# Edits to a nanobody directed at a Pseudomonas DUF6508 domain-containing protein

The target was a DUF6508 domain-containing protein from Pseudomonas.

Target sequence: MSSTISNNDLSIILTAAPDFKRLKVAGSLDKAWRQTLWLFLHVLYQQGFVLSFDWQAEFAGKEKDLADVGALRVMSLEGVRKVLTAHVRMDRLCEGHLNSIAESGYLEQLVERLNVLRS

Starting nanobody, numbered sequentially along the chain: QVQLQESGGGLVQPGGSLRLSCAASGDVPSILIMGWYRQSPGKQRELVATIDVGGNTDHVYSVKGRFTISRENAKNAWYLQMNSLKPEDTGVYYCHARVNNGGESWGQGTQVTVSS

All structures and effects on binding described here were computed, so they are plausible estimates and not measurements.

## 1. Glutamine in place of Asp52

With glutamine in place of Asp52 in the binder's CDR2, the variant came out far behind the starting design in the prediction. The aspartate had rested against the target's Tyr45 and Arg92 and formed a salt bridge with that arginine. The variant could not be placed reliably on the target. Glutamine is longer and uncharged, so either reach or charge could have been responsible. The starting design remained the template for further edits.

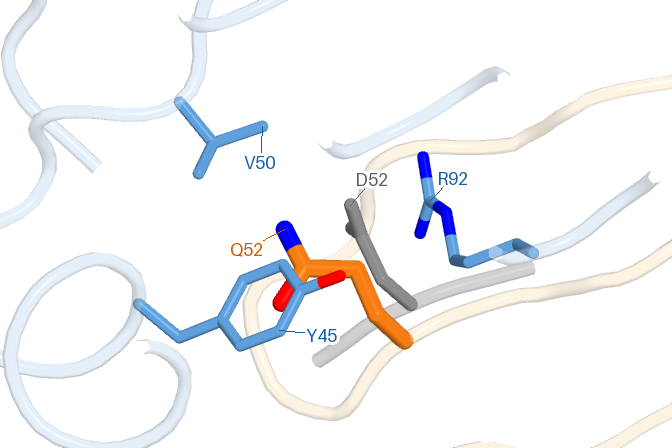
Glutamine (orange) in place of the binder's Asp52 (gray), with the target's Tyr45, Val50 and Arg92 in blue. Only one of the repeated predictions is pictured each time, with dashes for its possible hydrogen bonds; the text counts only contacts that most of the models share.

## 2. Serine in place of Asn100

Serine in place of Asn100, in CDR3, left predicted binding about the same. Like asparagine, it lay against the target's His42 and hydrogen-bonded to Trp38 through its own backbone, a bond that needs no particular side chain. Elsewhere, the binder's Ile33 met the target's Tyr45, and its Thr50 went from leaning on the target's Arg92 to hydrogen-bonding with it. The edit was not kept.

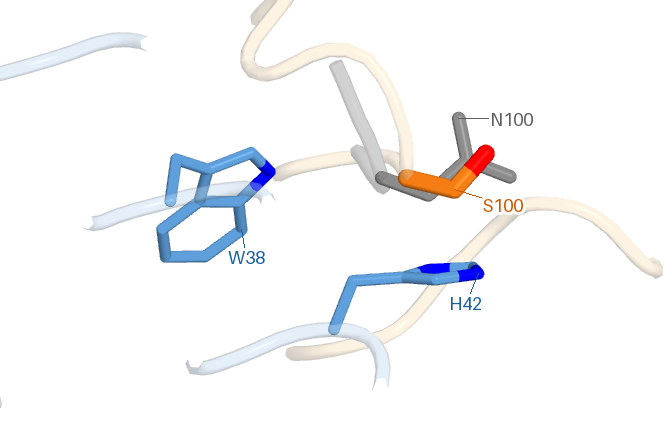
Serine in place of Asn100, with the target's Trp38 and His42.

## 3. Glycine in place of Asp52

Glycine in place of Asp52 gave a far poorer predicted binder. No side chain remained to pair with the target's Arg92 or to lie against Tyr45, and no dependable binding arrangement emerged. Glycine may also have loosened CDR2, although the missing carboxylate was the simpler explanation.

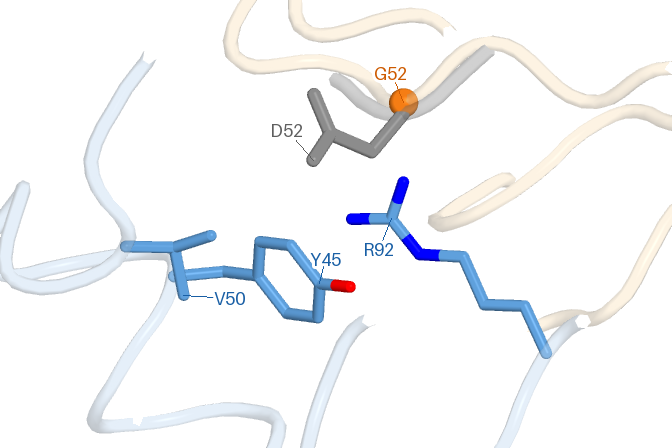
Glycine in place of Asp52, overlaid on the template's pose, with the target's Tyr45, Val50 and Arg92.

## 4. Glutamate in place of Asp52

The variant with glutamate in place of Asp52 underperformed the template in silico by a wide margin. Its position on the target was uncertain, even though it retained the negative charge. The site between the target's Tyr45 and Arg92 therefore appeared to require the short reach of aspartate as well, with little room for an extra methylene group.

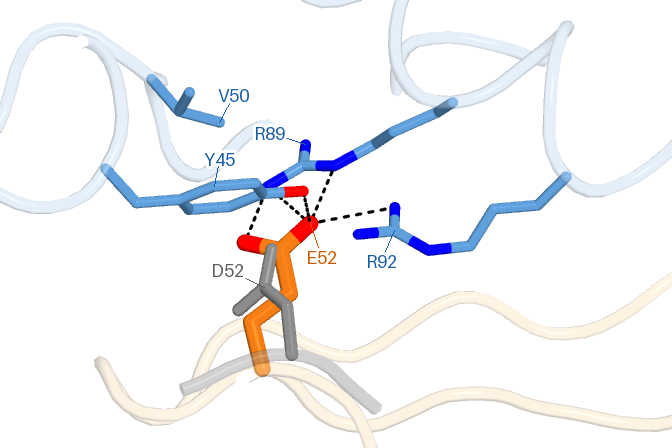
Glutamate in place of Asp52, with the target's Tyr45, Val50, Arg89 and Arg92.

## 5. Glutamine in place of Thr57

Glutamine in place of Thr57, in CDR2, was about level with the template by the score. Both residues hydrogen-bonded to the target's Arg89 through their backbone, which suggested that the side chain mattered little here. The binder's Leu32 gained a contact with the target's Tyr45, without evident benefit. The template was unchanged.

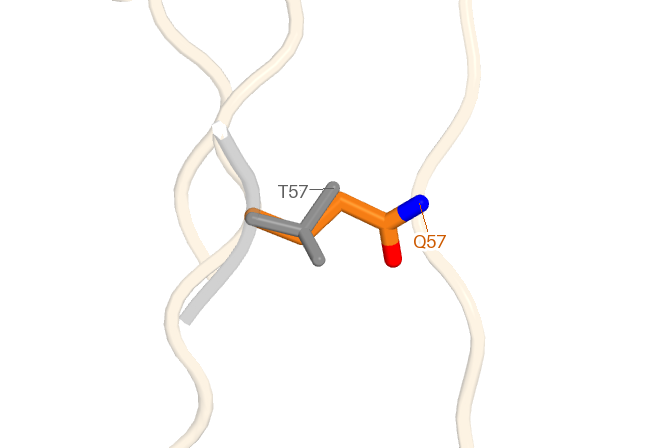
Glutamine in place of Thr57, with no target residue near enough to be drawn.

## 6. Isoleucine in place of Gly54

Isoleucine in place of Gly54, in CDR2, came out ahead in the prediction. Glycine had made no persistent contact with the target, whereas isoleucine settled against Tyr45 and Val50. The binder's Asp52 also gained a hydrogen bond to the target's Tyr45, and its Asn56 gained one to the backbone of the target's Leu51. At the target's Arg89, the backbone bond from Thr57 and the close packing of Asp58 were lost.

Covering a hydrophobic patch with a branched aliphatic side chain, together with the new hydrogen bonds, probably outweighed those losses. This variant became the template.

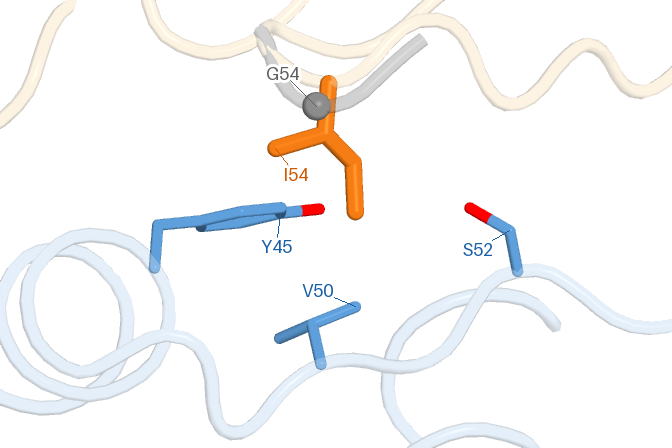
Isoleucine in place of Gly54, with the target's Tyr45, Val50 and Ser52.

## 7. Arginine in place of Asp58

Arginine in place of Asp58, in CDR2, was far inferior to the new template by the score. The aspartate had formed salt bridges with the target's Arg89 and Arg92, hydrogen-bonded to Trp55 and touched Leu93. The variant had no trustworthy placement. Reversing the charge removed the partner of those arginines and presumably added repulsion.

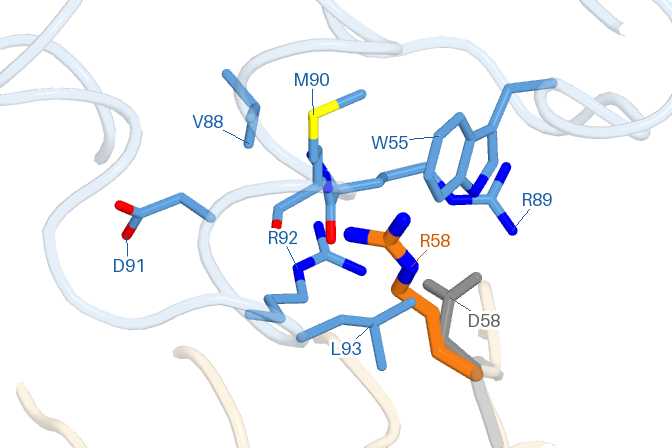
Arginine in place of Asp58, overlaid on the template's pose, with target residues including Trp55, Arg89, Arg92 and Leu93.

## 8. Tyrosine in place of Val53

With tyrosine in place of Val53, in CDR2, the variant underperformed in silico. Tyrosine kept valine's contact with the target's Tyr45 and added a hydrogen bond to that residue's backbone, while the binder's Asp58 regained its packing against Arg89. However, the binder's Ile54 lost contact with Tyr45. The larger ring may have disturbed its neighbor's fit, costing more than the new contacts returned. Valine was retained.

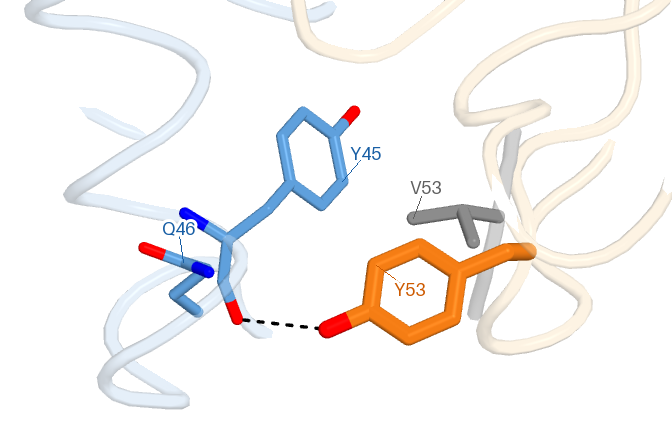
Tyrosine in place of Val53, with the target's Tyr45 and Gln46.

## 9. Glutamine in place of Arg98

Glutamine in place of Arg98, in CDR3, made a poorer predicted binder. Both side chains lay against the target's Trp38, but glutamine is shorter and lacks the positive charge that interacts favorably with an aromatic ring, which may explain the decline. Further away, the binder's Asp58 gained packing against the target's Arg89 and lost its salt bridge with Arg92. Arginine stayed in the template.

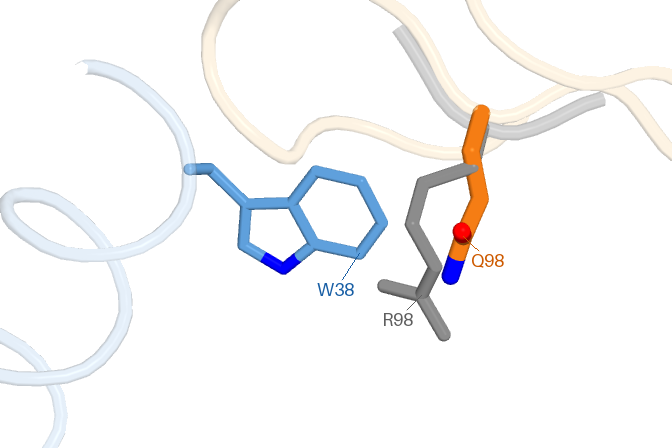
Glutamine in place of Arg98, with the target's Trp38.

## 10. Serine in place of Asp58

Serine in place of Asp58 fell far behind in the prediction, and the variant found no well-defined seat on the target. A short, neutral hydroxyl could not reproduce the salt bridges with the target's Arg89 and Arg92. Since serine brought no repelling charge, losing the carboxylate seemed sufficient to undermine the modelled interface.

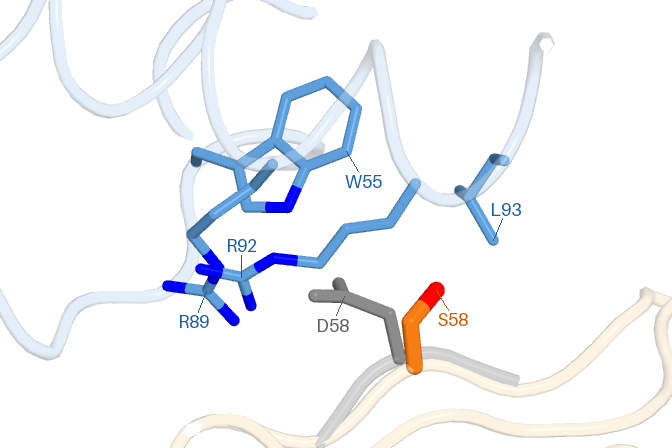
Serine in place of Asp58, overlaid on the template's pose, with the target's Trp55, Arg89, Arg92 and Leu93.

## 11. Isoleucine in place of Asp52

By the score, isoleucine in place of Asp52 was greatly inferior. In this template, the aspartate both hydrogen-bonded to the target's Tyr45 and paired with Arg92. A hydrocarbon side chain can do neither, and the complex was not modelled with confidence. The chemistry that had suited binder position 54 apparently did not suit this more polar site.

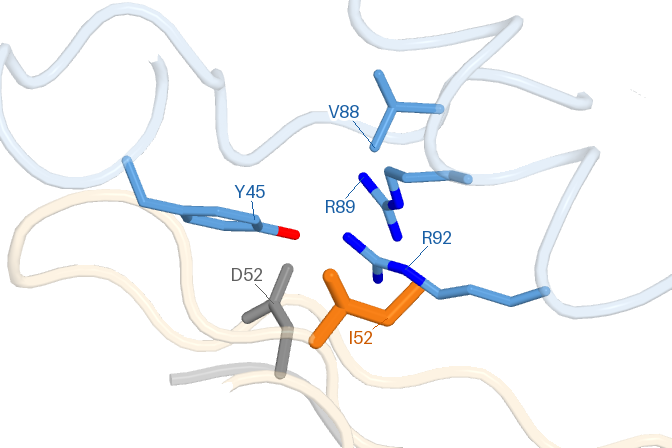
Isoleucine in place of Asp52, overlaid on the template's pose, with the target's Tyr45, Val88, Arg89 and Arg92.

## 12. Threonine in place of Asp52

Threonine in place of Asp52 underperformed severely in silico and left the binder's placement unresolved. Threonine is compact and could in principle hydrogen-bond to the target's Tyr45, but it offers no charge to Arg92. Together with the glutamate variant, this suggested that the position needed short reach and negative charge at once.

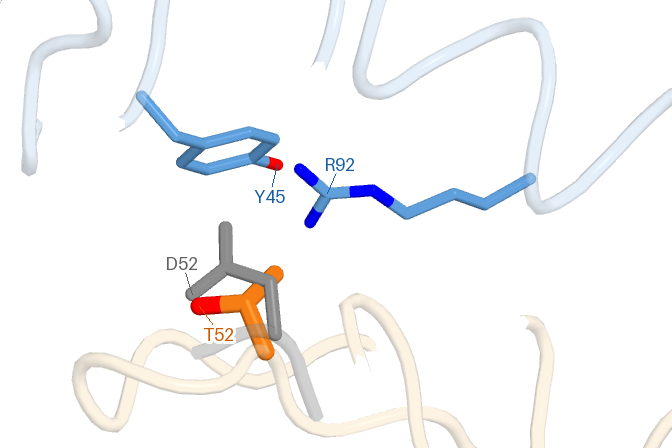
Threonine in place of Asp52, overlaid on the template's pose, with the target's Tyr45 and Arg92.

## 13. Aspartate in place of Thr50

The variant carrying aspartate in place of Thr50, in CDR2, came out behind in the prediction. Aspartate preserved threonine's contact with the target's Arg92 and added a salt bridge to it, so the contacts alone did not explain the result. The binder's Asp52 and Asp58 already paired with this arginine, and another carboxylate may have crowded like charges or been costly to strip of water. Threonine was kept.

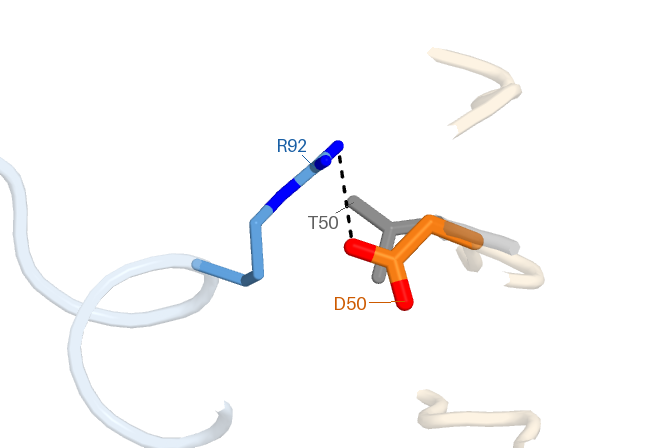
Aspartate in place of Thr50, with the target's Arg92.

## 14. Glycine in place of Asp58

Glycine in place of Asp58 produced a much poorer predicted binder, with no reliable docking arrangement. The edit removed the side chain that had engaged the target's Trp55, Arg89, Arg92 and Leu93. As with serine, the likely cause was the absence of a negative charge beside the arginines.

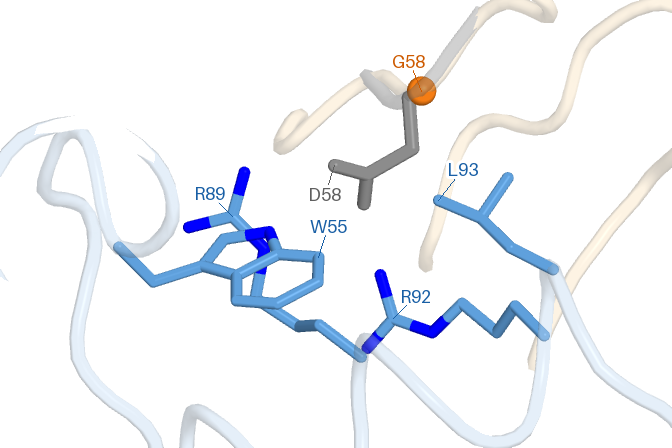
Glycine in place of Asp58, overlaid on the template's pose, with the target's Trp55, Arg89, Arg92 and Leu93.

## 15. Glutamate in place of Asp58

Glutamate in place of Asp58 outperformed the template in silico. It preserved the hydrogen bond to the target's Trp55, the salt bridge with Arg89 and the contact with Leu93. It gave up the salt bridge with Arg92 but now fitted closely against Trp55, Arg89 and Arg92. The binder's Asn56 also gained a hydrogen bond from its backbone to the target's Arg92.

The longer side chain probably filled this site more fully while still supplying the charge, in contrast to the same exchange at binder position 52. This variant, carrying Ile54 and Glu58, became the template.

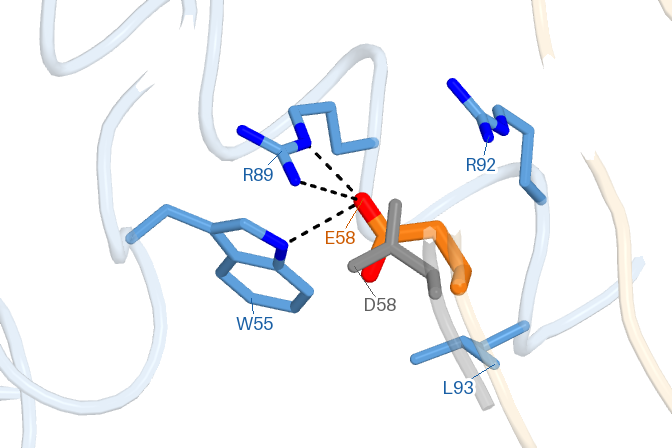
Glutamate in place of Asp58, with the target's Trp55, Arg89, Arg92 and Leu93.

## 16. Tyrosine in place of Ile54

Tyrosine in place of Ile54 was far inferior by the score. It still touched the target's Tyr45 and formed hydrogen bonds to the backbone of Tyr45 and Gly48, but it lost isoleucine's contact with Val50. In addition, the binder's Val53 came away from Tyr45, and its Asn56 lost the bond to the backbone of the target's Leu51. The long aromatic side chain seemed to reach new partners at the expense of the whole loop's fit. Isoleucine was retained.

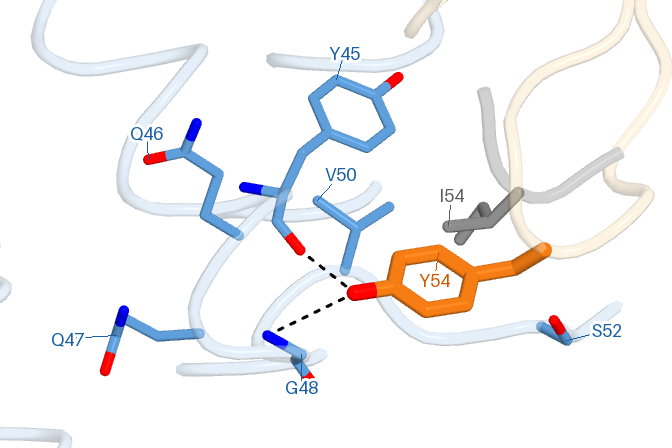
Tyrosine in place of Ile54, with target residues including Tyr45, Gly48 and Val50.

## 17. Tyrosine in place of Glu58

With tyrosine in place of Glu58, the variant came out far behind in the prediction and could not be positioned with any certainty. An aromatic ring might in principle stack against the target's Trp55 or its arginines, but it cannot replace the salt bridge with Arg89. Its bulk may have been a further obstacle, although lack of negative charge was the feature shared with arginine, serine and glycine at this position.

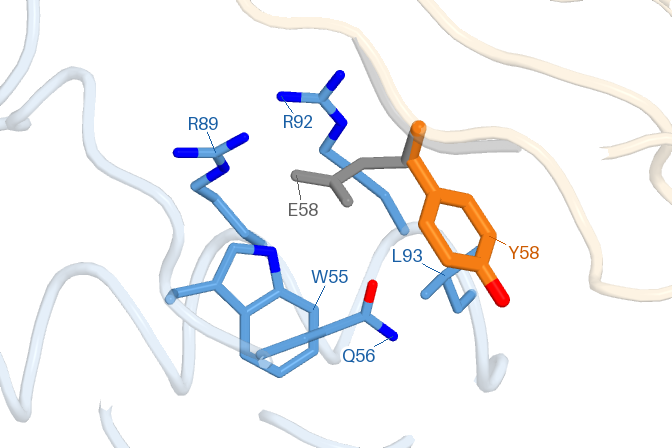
Tyrosine in place of Glu58, overlaid on the template's pose, with the target's Trp55, Gln56, Arg89, Arg92 and Leu93.

## 18. Serine in place of Gly102

Serine in place of Gly102, in CDR3, yielded a poorer predicted binder. Glycine had only grazed the target's Trp38, and serine made fuller contact with it, but the binder's Ile54 lost its contact with the target's Tyr45. The added side chain may have restricted CDR3 or tilted the binder enough to affect CDR2. The edit was not carried forward.

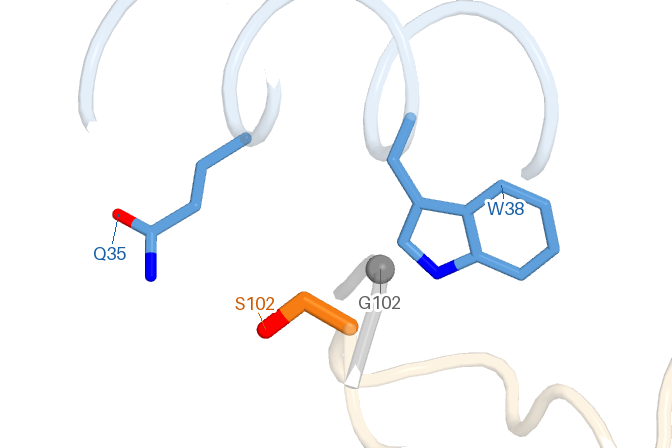
Serine in place of Gly102, with the target's Gln35 and Trp38.

## 19. Valine in place of Ile51

Valine in place of Ile51, in CDR2, performed about as well as the template in silico. Isoleucine had made only marginal contact with the target's Arg92, and valine had no lasting contact with the target. Exchanging similar branched side chains at a position so little involved presumably changed little. The template was unchanged.

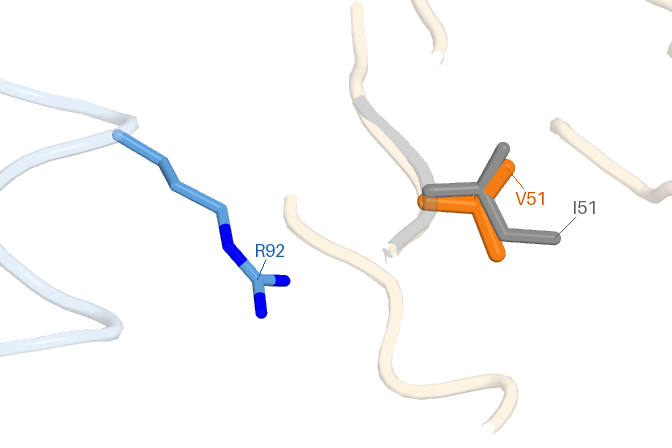
Valine in place of Ile51, with the target's Arg92.

## Final design and the preferences of the target

The best design was variant 15, with isoleucine in place of Gly54 and glutamate in place of Asp58. It was far superior to the starting design by the score, and its interface was modelled with confidence.

Final sequence: QVQLQESGGGLVQPGGSLRLSCAASGDVPSILIMGWYRQSPGKQRELVATIDVIGNTEHVYSVKGRFTISRENAKNAWYLQMNSLKPEDTGVYYCHARVNNGGESWGQGTQVTVSS

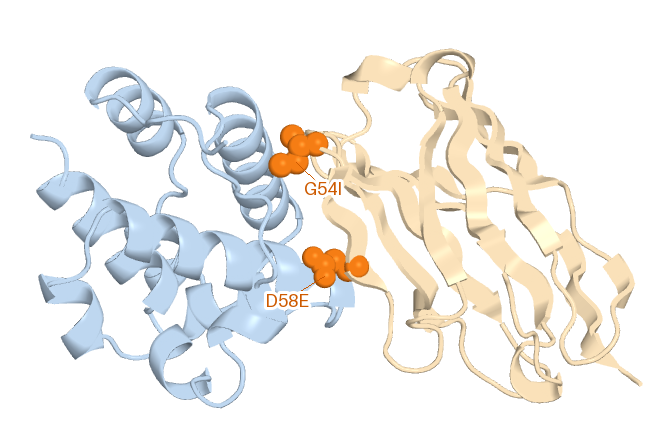
The final complex, with the target in pale blue, the binder in pale orange and the side chains that differ from the start as orange spheres.

The predictions favored an interface carried by CDR2, with an acidic residue at both binder positions 52 and 58. Position 52 accepted only aspartate among the residues tried, pairing with the target's Arg92 and hydrogen-bonding to Tyr45. Position 58 accepted either acid and did best with glutamate, which paired with the target's Arg89 and fitted against Trp55, Arg92 and Leu93.

Beside these charges, the predictions favored branched aliphatic side chains: the binder's Val53 against the target's Tyr45, and Ile54 across the target's Tyr45 and Val50. The binder's Asn56, which was never varied, hydrogen-bonded to the target's Leu51, Ser52 and Arg92. Around the target's Trp38, arginine was preferred to glutamine at binder position 98, and glycine to serine at 102. Binder positions 51, 57 and 100 each tolerated the substitution tried.

The predictions argued against removing either acid, lengthening Asp52, adding another acid at binder position 50, or placing tyrosine at 53 or 54. Extra hydrogen bonds or salt bridges did not by themselves improve predicted binding, and the target appeared to favor side chains that filled their own site while leaving the rest of CDR2 seated.